Designing an antibody Fv against a Rhizocola hellebori carrier domain

The starting design was an antibody Fv modelled against a carrier domain-containing protein from Rhizocola hellebori. All structures and binding effects described here were computed, not measured.

Target sequence: MVQDTISDVVIEILARHTGLAPEEITPSLYVRDDLGLDSIDAAEIMLVLEKRTGRRCEVDEARTINTVSDIIATISSGSTA

Starting design: VH: QVQLVQSGAEVKKPGSSVKVSCKASGGSSNNNQFSWVRQAPGQGLEWMGWINSSYEVSNYAQKFQGRVIITADESSNTAYMELNSLKSEDTAVYYCAKKLSLRRRRRRRRRRRSIFIWGQGTMVTVSS VL: DIVLTQTPLSLPVSLGDQASISCRSSQSFTLFNDDSVFHWYLQKPGQSPKLLIYKTSNRYSGVPDRFSGSGSGTDFTLKISRVEAEDLGVYFCSQIAFGIGMTFGAGTKLELK

The predicted pose of the binder on its target:
Amino acid sequence: MVQDTISDVVIEILARHTGLAPEEITPSLYVRDDLGLDSIDAAEIMLVLEKRTGRRCEVDEARTINTVSDIIATISSGSTA
Amino acid sequence: QVQLVQSGAEVKKPGSSVKVSCKASGGSSNNNQFSWVRQAPGQGLEWMGWINSSYEVSNYAQKFQGRVIITADESSNTAYMELNSLKSEDTAVYYCAKKLSLRRRRRRRRRRRSIFIWGQGTMVTVSS
Amino acid sequence: DIVLTQTPLSLPVSLGDQASISCRSSQSFTLFNDDSVFHWYLQKPGQSPKLLIYKTSNRYSGVPDRFSGSGSGTDFTLKISRVEAEDLGVYFCSQIAFGIGMTFGAGTKLELK
Repeated sequence: MVQDTISDVVIEILARHTGLAPEEITPSLYVRDDLGLDSIDAAEIMLVLEKRTGRRCEVDEARTINTVSDIIATISSGSTA
Repeated sequence: QVQLVQSGAEVKKPGSSVKVSCKASGGSSNNNQFSWVRQAPGQGLEWMGWINSSYEVSNYAQKFQGRVIITADESSNTAYMELNSLKSEDTAVYYCAKKLSLRRRRRRRRRRRSIFIWGQGTMVTVSS
Repeated sequence: DIVLTQTPLSLPVSLGDQASISCRSSQSFTLFNDDSVFHWYLQKPGQSPKLLIYKTSNRYSGVPDRFSGSGSGTDFTLKISRVEAEDLGVYFCSQIAFGIGMTFGAGTKLELK
């Protein structure tokens, strides 16, 4: 349940969704401009992450997500419960 | 070029169940997201839920939670919607919609533009 | 929950008229720094809904250029510059909302006067 486990889950889902190798998914990449994902992709990915991690991302939190590291941080921040 | 073909019309009695199928053919992506939407006669569109079979994740609209089961079979590229405990107000046309990613080639990067394409609809009539 | 409010619900026109349909979302939605989650569909009698405009302003393949979409935030508009007989039917706006799924407006019936 640590940060690294959440990071691995996020990278796995992004790699599957984009068709990239997990090694190509680095924290600094922009989900829209680097990974080519749109908001419908984003909605699907965040639902998958909620189901896999138990962490629901709120709409206001989702609006601030730009990079892979933003996704990881958002999901990780809710796991304290 | 992706086509969705749904199973045929059904007449059901109150209290029974219905299972509608939706087969996708042509240009399928590895992203297998399907939604189910219904439309009662003369009414608007009502989303029931969606599934992504690749991630084995589903999500249902609260109104249908507990009565709807959405499943998919990746090997046949077919999604299913089962609605239980049917009532006369469940009489509607049931549509499947599949997410399709329109690909755009940009210099070094691809951009996705997600859309939904729809099946022809399946009329389900619930009457005694 | 997100509610999409379409106006008008009925839009009587003469052929050749301009037509404008409005859709307002009860809350704005942005995800991955992309707020273009808004689509327009046309449903002709006896047919399934057909995509017209995706992501606010992009015409789907085969859609004539007399159709245009615009908007941002919570307010979105579909315009038809010169209505033709084939354009008659019910128009639906739709939004994908994080955590909620698909939401649809109640529809606008474009019909002859």

Numbering runs sequentially along each chain. Binder residues are marked HC (heavy chain) or LC (light chain), and unmarked residues belong to the target.

The Fv sat across the target helix running from Ser39 to Arg52 and the loop before it. In CDR-H3, HC Lys99 formed salt bridges with Asp41 and Glu44, while HC Ser114 hydrogen-bonded to Asp38 and lay against Ile40. CDR-H2 covered Leu47 and Val48 and reached Arg16 and His17. On the other side, LC Leu31, LC Phe32 and LC Phe98 met a largely nonpolar surface including Val31, Ala42, Met46 and Ala62. This was the first working design, the standard against which a candidate was judged.

1. HC p.Arg110Asn and p.Ser114Asn, with LC p.Phe32Gln and p.Lys55Asp, were predicted to be neutral. HC Asn114 still hydrogen-bonded to Asp38 and added Asp41. LC Gln32 left Leu37, Ala42, Ile65 and Ile71 and bonded to the Arg32 backbone, while LC Asp55 lost the salt bridge to Asp38. Gains and losses may have cancelled, and the working design stayed.

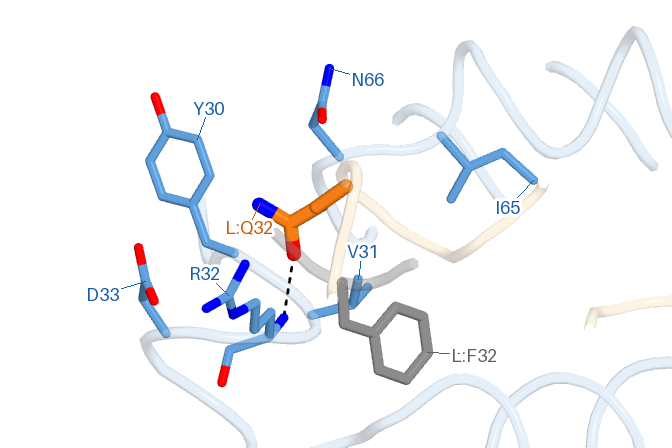
LC p.Phe32Gln near Val31, Arg32 and Asn66, with the old binder laid onto the new pose; old side chains are gray, new ones orange and target residues blue. In every panel, a dashed line is a polar contact in that particular model; only those that persist from model to model count as bonds in the text.

2. The candidate combining HC p.Val57Glu, p.Asn59Gln and p.Arg110Gln with LC p.Asp34Tyr ranked lower and was dropped. HC Glu57 gained a salt bridge to Arg52 but gave up nonpolar packing on Val48. LC Tyr34 spread over Leu37 and Asp38, and the bridge from LC Lys55 to Asp38 disappeared. The new charge pair apparently did not repay these losses.

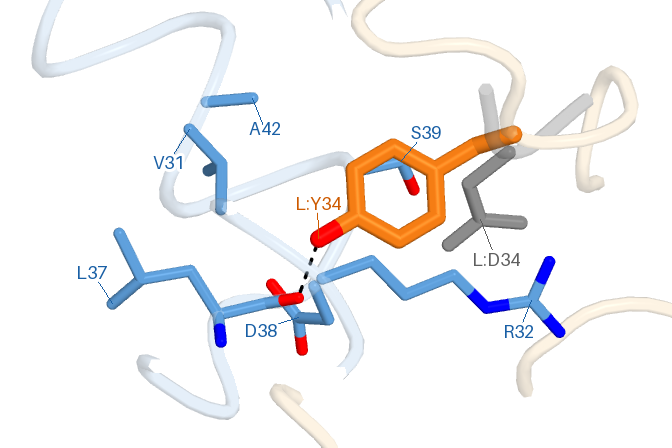
LC p.Asp34Tyr beside Arg32, Leu37, Asp38 and Ser39.

3. HC p.Asn31Tyr, p.Asn52Lys, p.Ser58Glu and p.Arg112Lys were computed to be unfavorable and were discarded. The complex could not be placed reliably, so the new contacts were unknown. Both replaced asparagines had hydrogen-bonded to Glu44, and HC Arg112 had engaged His17 and Asp41, but no single swap could be blamed.

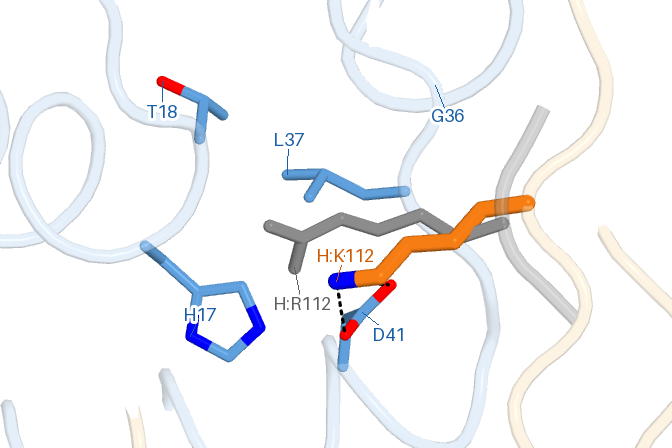
HC p.Arg112Lys with His17, Gly36, Leu37 and Asp41.

4. Two conservative CDR-H3 swaps, HC p.Arg112Lys and p.Arg113Lys, left the ranking about level and were not kept. HC Lys112 retained only the backbone bond to Gly36, losing His17, Leu37 and the Asp41 salt bridge; HC position 113 merely grazed Asp38 either way. The arginine's elaborate network thus seemed dispensable, and its replacement alone probably did not explain candidate 3.

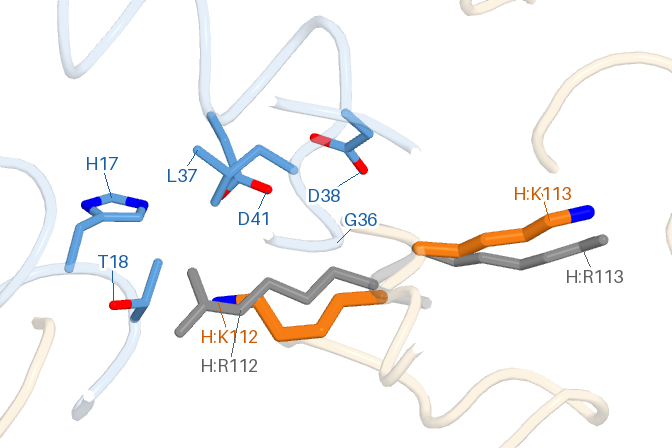
HC p.Arg112Lys and p.Arg113Lys near His17, Gly36, Asp38 and Asp41.

5. HC p.Ser58Ala and p.Ser114Trp, together with LC p.Thr30Val and p.Phe98Trp, were predicted to impair binding and were set aside. LC Trp98 extended its packing from Met46 and Cys57 to Ala42, Val59 and Ala62. HC Trp114, however, lost the serine's bonds to Asp38 and its contact with Ile40, which HC Phe116 also left. The indole may have been too bulky there.

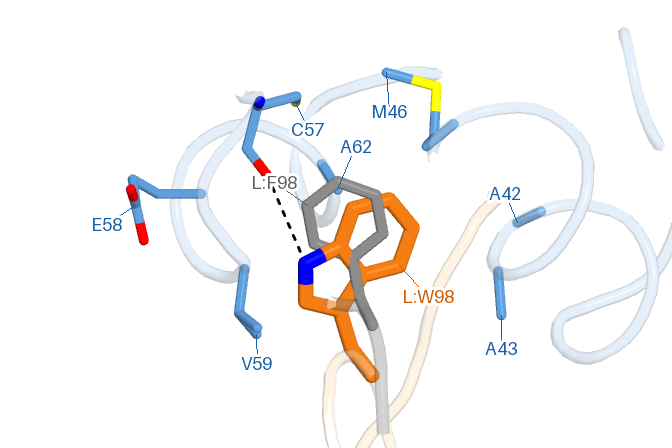
LC p.Phe98Trp among Ala42, Met46, Cys57, Val59 and Ala62.

6. HC p.Gln33Leu with LC p.Ile100Leu ranked higher and became the working design. In CDR-L3, LC Ile100 had made no lasting contact, whereas the leucine lay against Ala43, Glu44 and Leu47. HC Leu33 surrendered a hydrogen bond to Glu44. Better nonpolar coverage of the helix plausibly outweighed that loss, although the swaps were not tested separately.

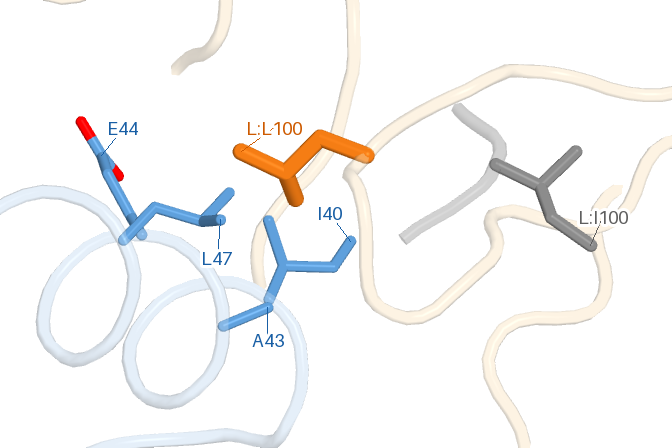
LC p.Ile100Leu by Ala43, Glu44 and Leu47, with the old binder laid onto the new pose.

7. The pair HC p.Ser114His and LC p.Ser28Gln was predicted to be deleterious and was rejected. HC His114 bonded to Asp41 instead of Asp38, and HC Lys99 lost both its Asp41 salt bridge and its Ile40 packing. The ring may have disturbed this acidic site more than a new backbone bond from LC Gln28 to Arg63 could offset.

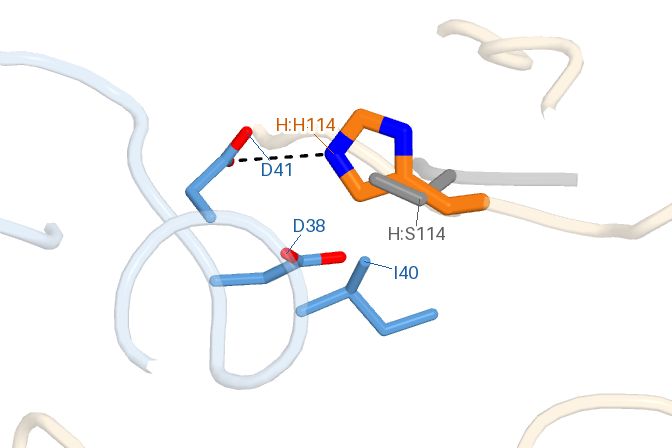
HC p.Ser114His with Asp38, Ile40 and Asp41.

8. HC p.Glu56Tyr, p.Arg111Trp and p.Ser114Tyr, plus LC p.Asp34Gln, ranked far worse and were abandoned. HC Tyr114 packed on Ile40 and Asp41 without bonding to Asp38, and LC Gln34 lost the aspartate's bonds to Ser39. The backbone bond from HC position 56 to Lys51 and the bridge from HC position 111 to Asp33 also vanished. Much of the polar anchoring had gone at once, a likely cause.

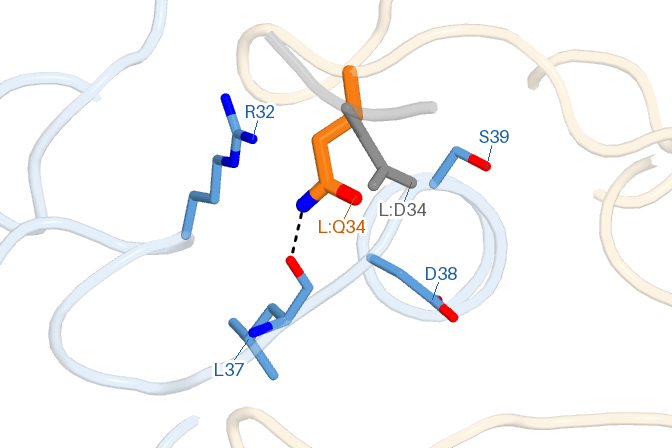
LC p.Asp34Gln beside Arg32, Leu37, Asp38 and Ser39.

9. HC p.Arg111Trp with LC p.Thr30Tyr was predicted to leave binding essentially unchanged, so the working design stood. The tryptophan packed on Arg32 and Asp33, removing a salt bridge to Asp33 but also a likely repulsion from Arg32. LC position 30 remained peripheral. The tryptophan was therefore an unlikely sole cause of the fall in candidate 8.

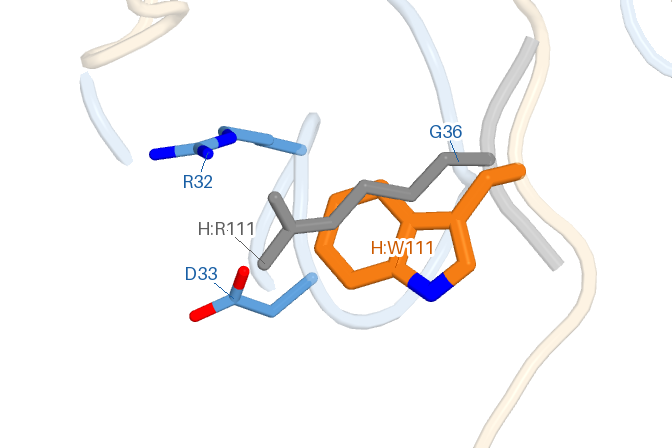
HC p.Arg111Trp next to Arg32 and Asp33.

10. LC p.Phe29Tyr, p.Asn33Ile, p.Asp34Glu and p.Phe98Leu were computed to be neutral and were not adopted. LC Tyr29 stayed on Val59, and LC Leu98 still covered Ala43, Met46 and Ala62, suggesting that an aromatic ring was optional there. LC Glu34 lost the Ser39 bonds but escaped the nearby negative charge of Asp38, while LC Ile33 added contacts with Arg63 and Asn66.

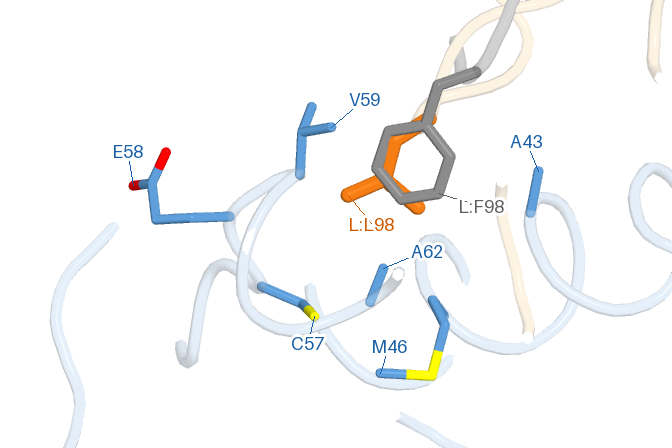
LC p.Phe98Leu among Ala43, Met46, Cys57 and Ala62.

11. With HC p.Arg109Ser and p.Arg111Leu, the candidate ranked about the same and was passed over. Both arginines had formed salt bridges with Asp33; afterward only packing of HC Leu111 on Arg32 remained. Those bridges apparently contributed little, as is common for charge pairs at an interface's edge.

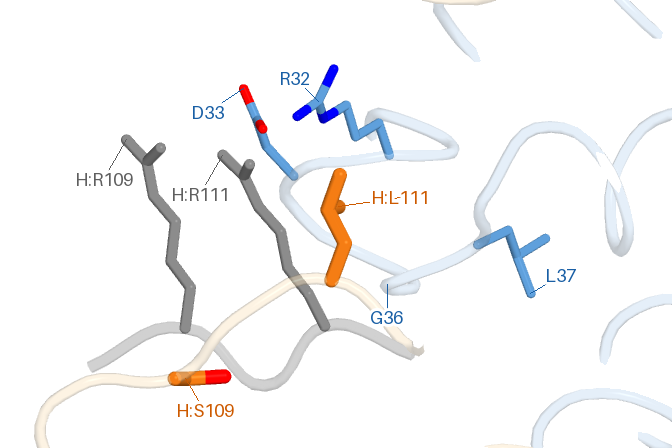
HC p.Arg109Ser and p.Arg111Leu near Arg32 and Asp33.

12. HC p.Arg110Ser and p.Ser114Tyr, with LC p.Asn33Gln and p.Asp34Thr, were predicted to impair binding severely and were rejected. Tyrosine at HC position 114 again failed to bond to Asp38, and this time also left Ile40. LC Thr34 held the Ser39 backbone but not its side chain, and LC Leu31 lost Ser39 too. A loosened grip on the start of the helix may have been responsible.

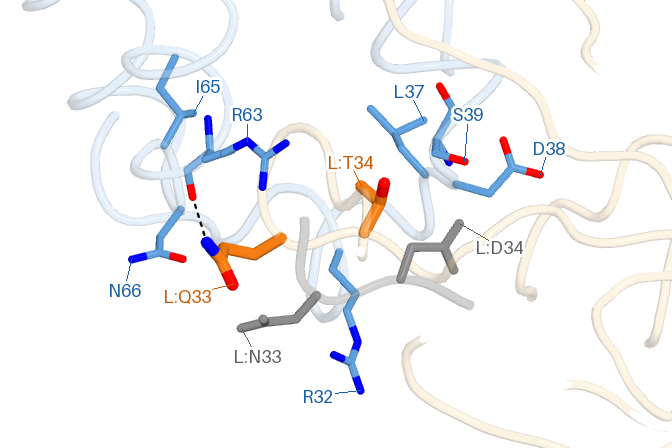
LC p.Asn33Gln and p.Asp34Thr with Arg32, Asp38, Ser39, Arg63 and Asn66.

13. HC p.Leu33His, p.Asn52Phe and p.Ser101Pro, along with LC p.Phe32Gln, ranked much lower and went no further. HC His33 gained a hydrogen bond to Glu44 as HC Phe52 lost one, and HC Pro101 may have constrained CDR-H3. LC Gln32 exchanged nonpolar packing for bonds to Arg32, Arg63 and Asn66. Since that swap appeared in neutral candidate 1, suspicion fell more on the HC changes.

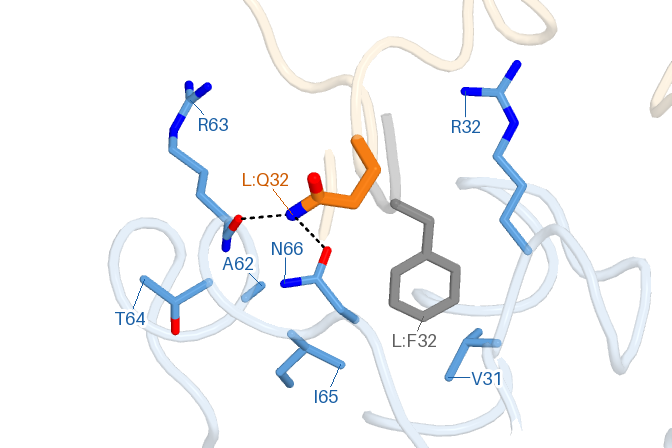
LC p.Phe32Gln near Val31, Arg32, Arg63, Ile65 and Asn66.

14. HC p.Ser53Ala, p.Tyr55Phe and p.Arg113Asn, with LC p.Thr30Val, were predicted to be beneficial, and all entered the working design. Without a hydroxyl, HC Phe55 lost the bond to His17 but packed on Ile13 as well as Arg16 and Val48, a setting that seemed to suit a nonpolar ring. HC Asn113 gained a hydrogen bond to Arg32. The other swaps made little or no contact, and credit could not be divided.

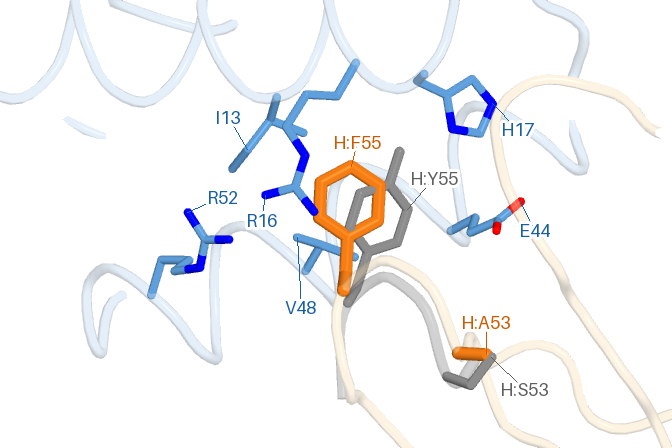
HC p.Tyr55Phe and p.Ser53Ala with Ile13, Arg16, His17 and Val48.

15. HC p.Ser54Thr, p.Ser101Lys and p.Arg111Glu, plus LC p.Gly99Arg, were predicted to improve binding and were carried forward. HC Lys101 reached Asp38, Asp41 and the Gly36 backbone, none of which the serine had held. LC Arg99 bridged to Glu50 and bonded to the Cys57 backbone, despite lying near positively charged Arg56. HC Thr54 kept the backbone bond to Arg16, and HC Glu111 lost contact. The new charge pairs were the likeliest, though unisolated, source of the gain.

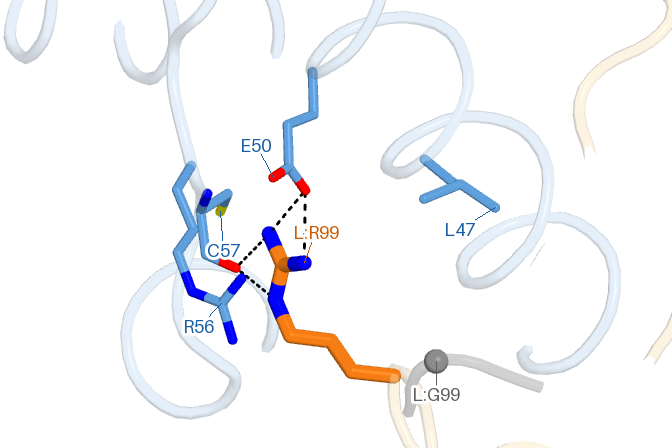
LC p.Gly99Arg with Leu47, Glu50, Arg56 and Cys57.

16. HC p.Asn30Ser and p.Glu56Asp were predicted to be neutral, and neither was retained. HC Ser30 traded packing on Thr18 and Gly19 for a bond to the His17 backbone, apparently an even exchange. Neither acid at HC position 56 held the target.

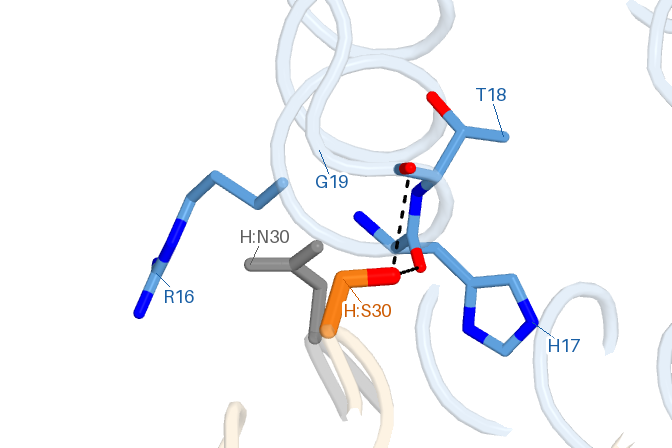
HC p.Asn30Ser beside His17, Thr18 and Gly19.

17. LC p.Phe32His and p.Thr56Val ranked level with the working design, which remained in place. The histidine rested on Arg32, leaving Val31, Leu37, Ala42 and Ile65; LC position 56 stayed clear of the target. New contacts from LC Asp35 to Asp38 and Ser39 may have compensated, but the contacts did not clearly explain why losing so much packing cost so little.

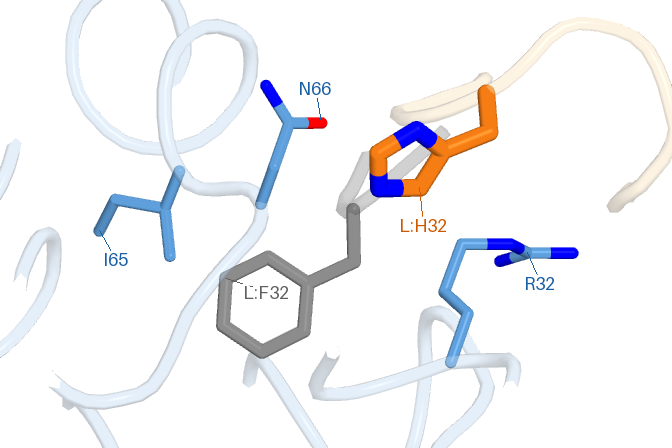
LC p.Phe32His near Arg32, Ile65 and Asn66, with the old binder laid onto the new pose.

18. HC p.Ser58His, p.Lys101Asn and p.Arg112Pro, with LC p.Asp35Glu, were computed to be unfavorable and were dropped. HC Asn101 only brushed Asp41, forfeiting the lysine's salt bridges, and LC Glu35 lost the bridge to Arg32. HC Pro112 added packing on Leu37 and Asp38, seemingly without making up the difference. The result was consistent with a useful positive charge at HC position 101.

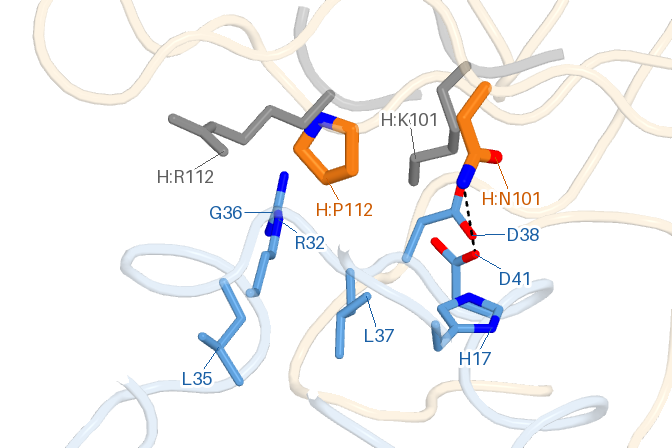
HC p.Arg112Pro and p.Lys101Asn with Gly36, Leu37, Asp38 and Asp41.

Candidate 15, which also carried the swaps of candidates 6 and 14, was the best overall. It ranked far better than the start, and its interface was predicted with confidence, although the contacts first made by LC Leu100 and HC Asn113 did not persist in it.

Final design: VH: QVQLVQSGAEVKKPGSSVKVSCKASGGSSNNNLFSWVRQAPGQGLEWMGWINATFEVSNYAQKFQGRVIITADESSNTAYMELNSLKSEDTAVYYCAKKLKLRRRRRRRRERNSIFIWGQGTMVTVSS VL: DIVLTQTPLSLPVSLGDQASISCRSSQSFVLFNDDSVFHWYLQKPGQSPKLLIYKTSNRYSGVPDRFSGSGSGTDFTLKISRVEAEDLGVYFCSQIAFRLGMTFGAGTKLELK

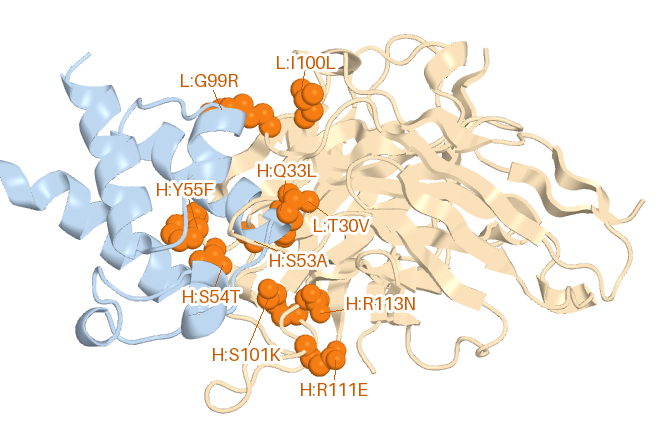
The whole final complex, with the target pale blue, the binder pale orange and side chains that differ from the start as orange spheres.

The predictions favored a binder that answered the target's acidic residues with well-placed positive charges: lysines at HC positions 99 and 101 for Asp38, Asp41 and Glu44, and arginine at LC position 99 for Glu50. They favored a small hydrogen-bonding residue, serine or asparagine, at HC position 114 beside Asp38. Around this polar center, the best design used nonpolar side chains: HC Phe55 and HC Val57 over Ile13, Leu47 and Val48, HC Leu33 against Glu44, and LC Leu31 and LC Phe98 across Ala42, Met46 and Ala62. LC Phe32 and the arginines at HC positions 109 to 113 appeared replaceable.

The chief thing to avoid was a ring at HC position 114, since every candidate carrying one ranked lower. Replacing HC Asn52, removing the charge of HC Lys101 or substituting an uncharged residue for LC Asp34 also accompanied poorer predicted binding, though always alongside other swaps.